# Fitting a nanobody to an Enterococcus PTS subunit IIA

The starting design is a nanobody that rests its three binding loops, CDR1, CDR2 and CDR3, and part of its framework against PTS sugar transporter subunit IIA from Enterococcus.

Target sequence: MGSPLFGKVFSLKSVPLHPLAQGILGEGVVVLPYEGKLVAPFAGEVVSILPNQHVITLRSEKGTELLIHLGINSKKAANDLFKLNKMAGDQIYPGESLIEFDLTLLKELGIDSRSMIILLEAEGEFIWKEELNYLETFVEIEEK

Starting nanobody: EVQLVESGGGLVQAGGSLRLSCVASGINVELTILAWYRQPPGNERDWVATIFLDKTFYADSVKGRFTVSRDNAKNTLYLQMNSLEPEDTATYYCWDNQYDIWGQGTLVTVSS

Every structure and every effect on binding described here is computed rather than measured. Numbering runs sequentially along each chain, without an antibody scheme, and residues belong to the nanobody unless marked as the target's.

The initial fit is largely hydrophobic. I33 lies against target L20, L25 and L50, framework W47 meets target I24, and W95 covers target P19 and L20. K55 adds salt bridges to target E65 and E121. Each design is built on, and compared with, the best so far, called the template.

## CDR2 and the target's leucines

F52 rests on target L50 and L67, both in strands. What does F52N do?

Prediction: It greatly destabilizes the complex. No reliable pose emerges, so the new contacts are unknown. A small polar amide is probably a poor partner for two leucines.

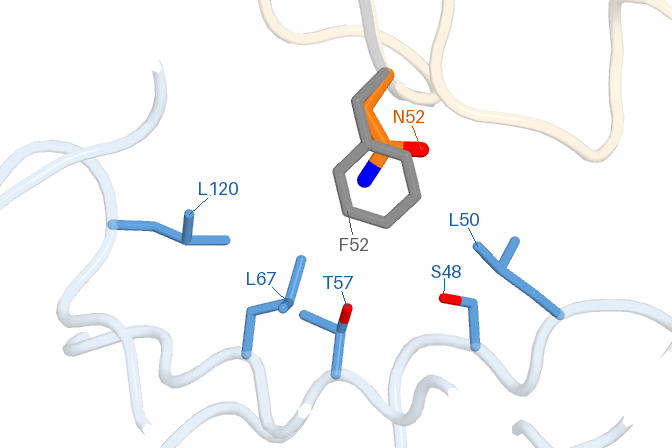
F52N overlaid on the template's pose near target L50 and L67, with the old side chain gray, the new one orange and target residues blue. These views use one predicted model apiece and draw its polar contacts as dashes; the text goes by what most predictions agree on, which may be fewer bonds.

T50 touches target L25, while F57 lies against target L25 and E121. How does T50I+F57S fare?

Prediction: The pair destabilizes the complex. I50 reaches target I24 and L25, and S57 hydrogen-bonds to the backbone of target I24, but L53 leaves target S48. Losing the aromatic ring may outweigh the gains, though either mutation could be responsible.

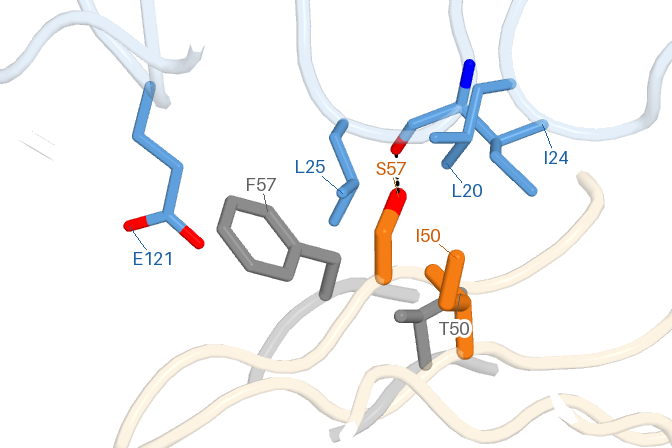
T50I+F57S beside target I24, L25 and E121.

What if F52, on target L50 and L67, becomes aliphatic through F52L?

Prediction: The complex is stabilized, and F52L enters the template. L52 only grazes target L50, T57 and L67, yet Y37 now meets target I24 and Y99 meets target K75. A smaller side chain that stays hydrophobic may let the nanobody settle better elsewhere.

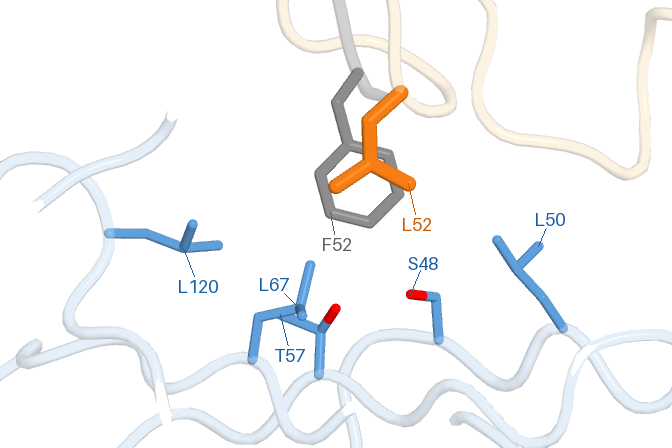
F52L among target L50, T57 and L67.

Next door, L53 leans on target S48. What follows from L53P?

Prediction: Stability is essentially unchanged, so the template keeps L53. Proline touches target S48 and L50, and L52 closes on target L67. However, the new Y37 and Y99 contacts vanish and D54 approaches target E65, another negative charge. Gains and costs plausibly cancel.

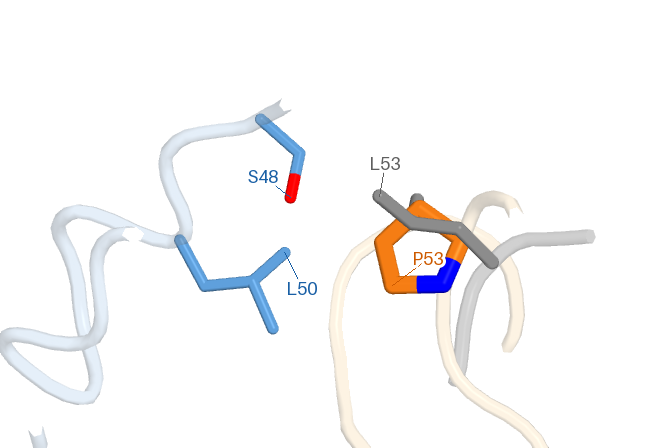
L53P next to target S48 and L50.

## Around the target's Q53 loop

In CDR3, Q98 touches target Q53 and A77, and its backbone hydrogen-bonds to that glutamine. How does the complex respond to Q98W?

Prediction: It is destabilized. Tryptophan lies against target N52 and Q53, but the backbone bond goes, as do the contacts of Y37 with target I24 and Y99 with target K75. The ring may be too bulky for this polar loop.

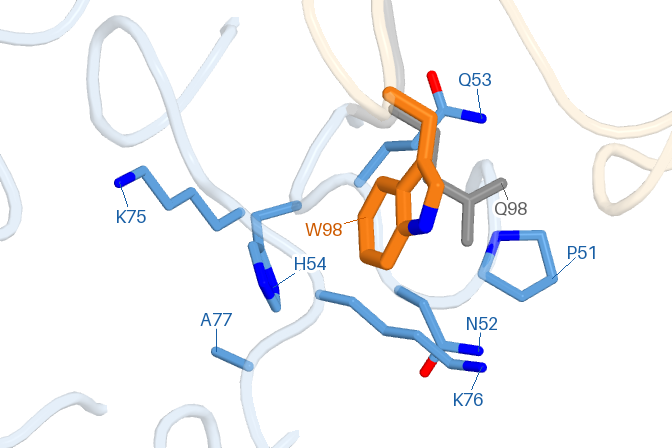
Q98W with target N52, Q53 and A77.

L31 in CDR1 also bonds to target Q53 through its backbone. What is the effect of L31S?

Prediction: This mutation destabilizes the complex. Serine sits against target P51 without that bond. The leucine side chain may help position the backbone that makes it.

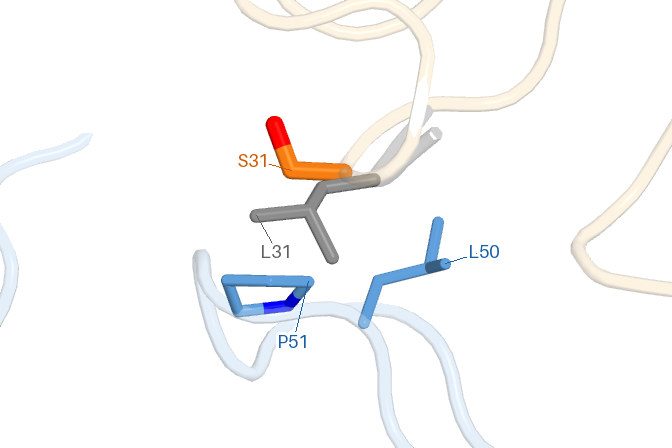
L31S near target L50 and P51.

L53 still touches target S48, and Q98 target Q53 and A77. What happens with L53P+Q98E?

Prediction: Together they stabilize the complex, and both are carried forward. P53 rests on target L50 and E98 on target N52 and Q53, while Y37 leaves target P19 and I24. Since L53P alone makes little difference, the gain probably comes from glutamate, alone or in concert with proline. It retains glutamine's size and is a good hydrogen-bond acceptor, which may suit the target's amides.

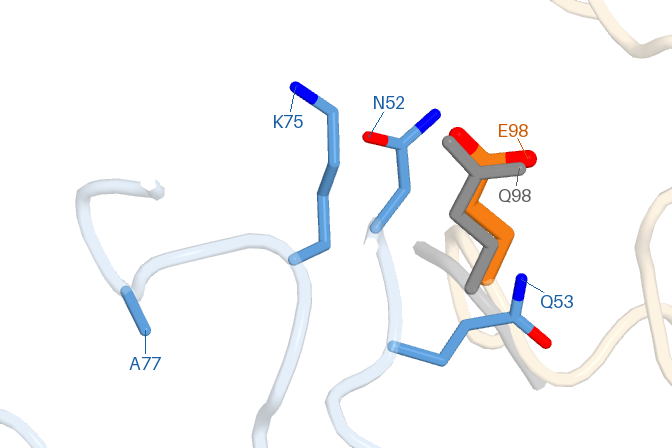
Q98E beside target N52, Q53, K75 and A77.

## CDR3 near target P19 and I72

D100 only brushes target P19. What does D100Q change?

Prediction: It stabilizes the complex and joins the template. Q100 hydrogen-bonds to the backbone of target I72, and N97 gains a bond to target Q53. Glutamine is longer than aspartate and can donate hydrogen bonds, which likely helps it engage that backbone.

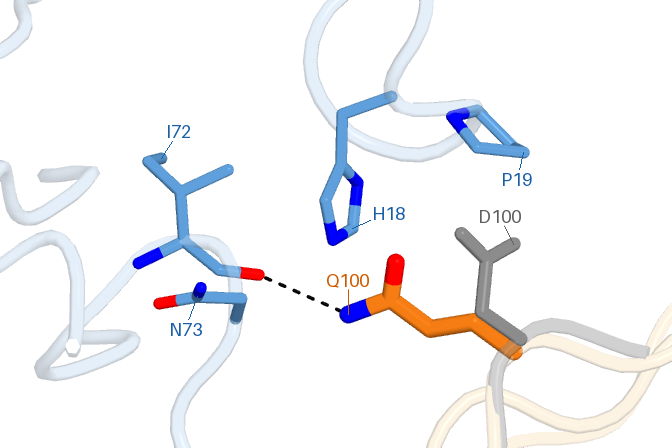
D100Q near target P19 and I72.

W95 spans target H18, P19 and L20, and Q100 holds the backbone of target I72. What comes of W95V+Q100S?

Prediction: The complex is strongly destabilized. Neither new residue keeps a lasting contact, and L31, I33 and K55 each lose an interaction. Elsewhere, D96 forms a salt bridge with target K75, N97 meets target P19, and E98 bonds to target H69. Both replacements seem too short to reach the target, though their shares of the loss cannot be separated.

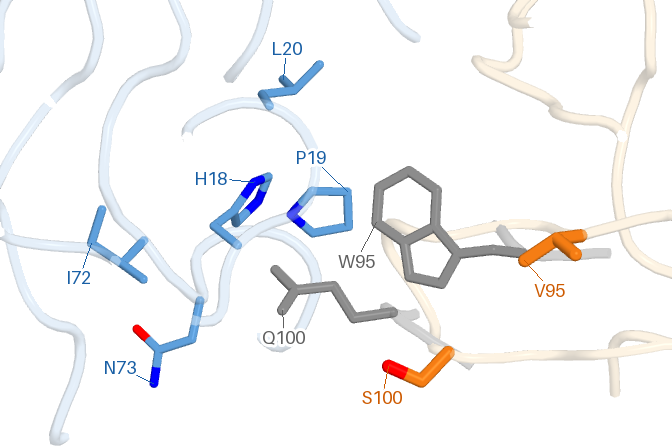
W95V+Q100S with target H18, P19, L20 and I72.

## CDR2 near target E121 and S48

F57 lies on target L25 and E121. Does adding a hydroxyl through F57Y matter?

Prediction: Yes, it destabilizes the complex. Tyrosine keeps the same partners, while K55 parts from target E65. The contacts at the mutated position do not explain the result.

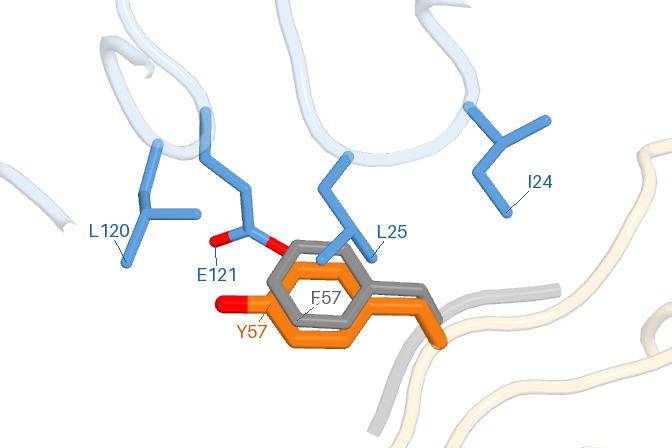
F57Y beside target L25 and E121.

P53 now touches both target S48 and L50. How does P53N compare?

Prediction: Asparagine destabilizes the complex. It hydrogen-bonds to target S48, but I33 loses its backbone bond to target Q53, and D54 moves away from target V47 and E65. Since leucine and proline perform alike earlier, nonpolar contact may matter more here than proline's rigidity.

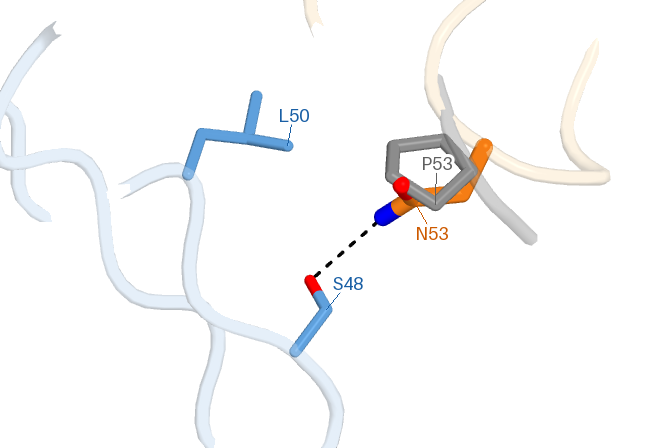
P53N with target S48 and L50.

## The polar network at target Q53 and its surroundings

L31 retains its backbone bond to target Q53. What does L31R bring?

Prediction: The complex is greatly destabilized. Arginine meets target P51, but positions 31, 32 and 33 all lose their bonds to target Q53, and D54 leaves target V47. As with serine, a polar replacement seems to shift CDR1.

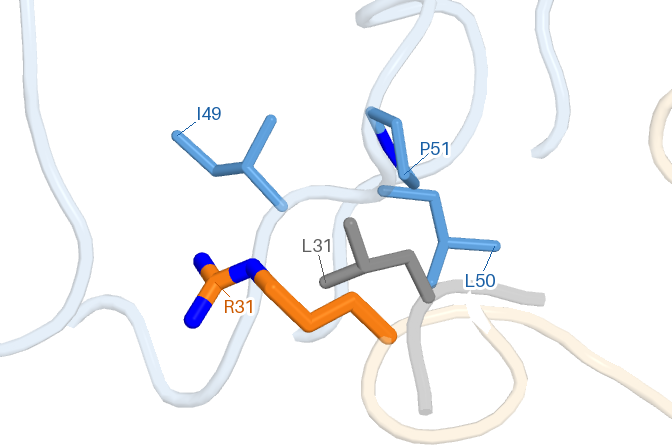
L31R near target I49, L50 and P51.

In CDR3, N97 hydrogen-bonds to target Q53 and H69. Where does N97F lead?

Prediction: It sharply destabilizes the complex. The ring contacts target H18, L20 and H69, and the Y99 backbone bonds to target K75. Yet phenylalanine cannot replace the amide's bonds, L31 and T32 lose theirs to target Q53, and I33 leaves target L20. The added bulk probably disrupts a network shared by CDR1 and CDR3.

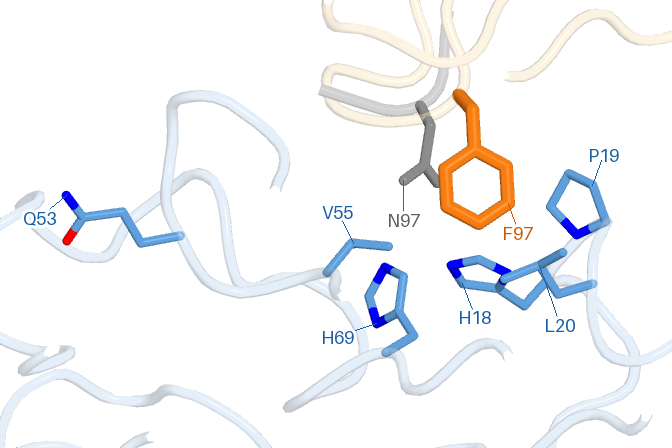
N97F among target H18, L20, Q53 and H69.

L52 in CDR2 touches target L67, while E98 lies along target N52 and Q53, hydrogen-bonding to the former. What results from L52H+E98Q?

Prediction: The combination destabilizes the complex by a wide margin. H52 bonds to target T57, and Q98 keeps its neighbours but lacks the bond to target N52. P53 also leaves target S48, and N97 loses its bond to target Q53. A cost for polarity at position 52 would agree with F52N, but neither mutation is isolated here.

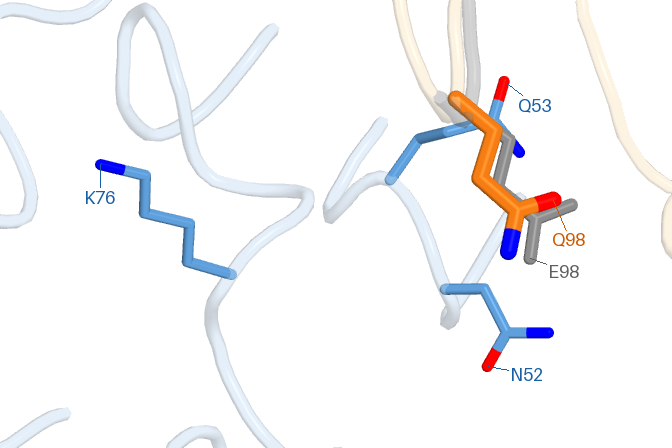
E98Q beside target N52, Q53 and K76.

T32 in CDR1 hydrogen-bonds to target Q53, as E98 does to target N52. What about T32S+E98Q?

Prediction: These mutations destabilize the complex. S32 merely skims target L50 and Q53, Q98 again touches the loop without bonding, and I33 loses its backbone bond to target Q53. Threonine's methyl group, glutamate's charge or both may help organize these bonds.

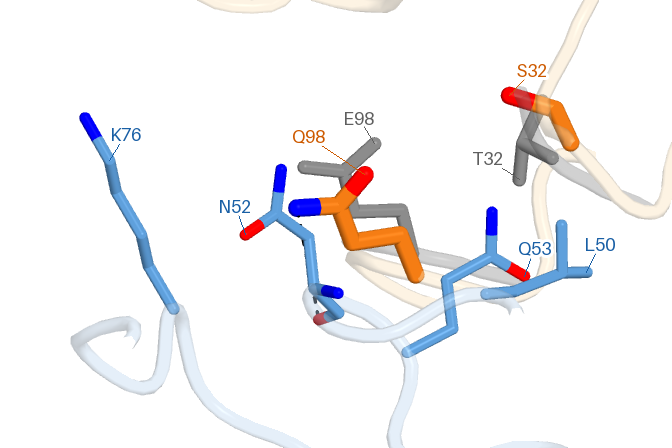
T32S+E98Q near target L50, N52 and Q53.

## The whole interface

The best design carries F52L+L53P+Q98E+D100Q. It is predicted to form a far more stable complex than the starting design, with a confidently modelled interface.

Final nanobody: EVQLVESGGGLVQAGGSLRLSCVASGINVELTILAWYRQPPGNERDWVATILPDKTFYADSVKGRFTVSRDNAKNTLYLQMNSLEPEDTATYYCWDNEYQIWGQGTLVTVSS

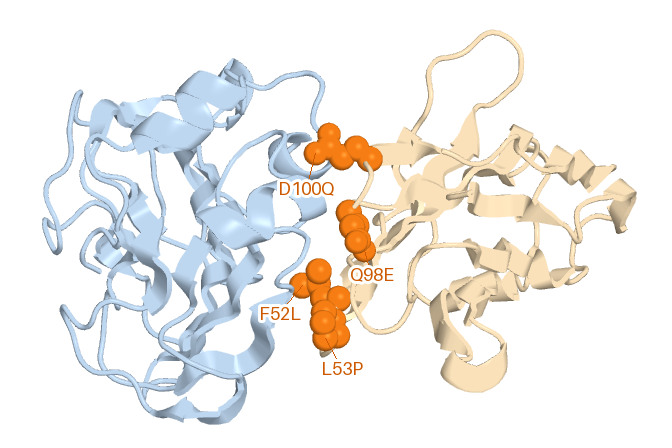
The final complex, with the target pale blue, the nanobody pale orange and side chains that differ from the start as orange spheres.

The predictions favor nonpolar side chains over the target's hydrophobic surface: leucine at 52 against target L67, proline at 53 against target L50, phenylalanine at 57 against target L25, and probably tryptophan at 95 across target H18, P19 and L20. I33, W47 and T50 complete this face, though none is tested alone.

Beside it, they favor well-placed hydrogen bonds. T32, N97 and the backbones of L31 and I33 converge on target Q53, while N97 also holds target H69, E98 holds target N52, and Q100 reaches the backbone of target I72.

They argue against polar replacements at 31, 52 and 53, tyrosine at 57, large aromatic rings at 97 and 98, and shortening 95 and 100 together. In these models, a new contact does not appear to repay the loss of the bonds around target Q53.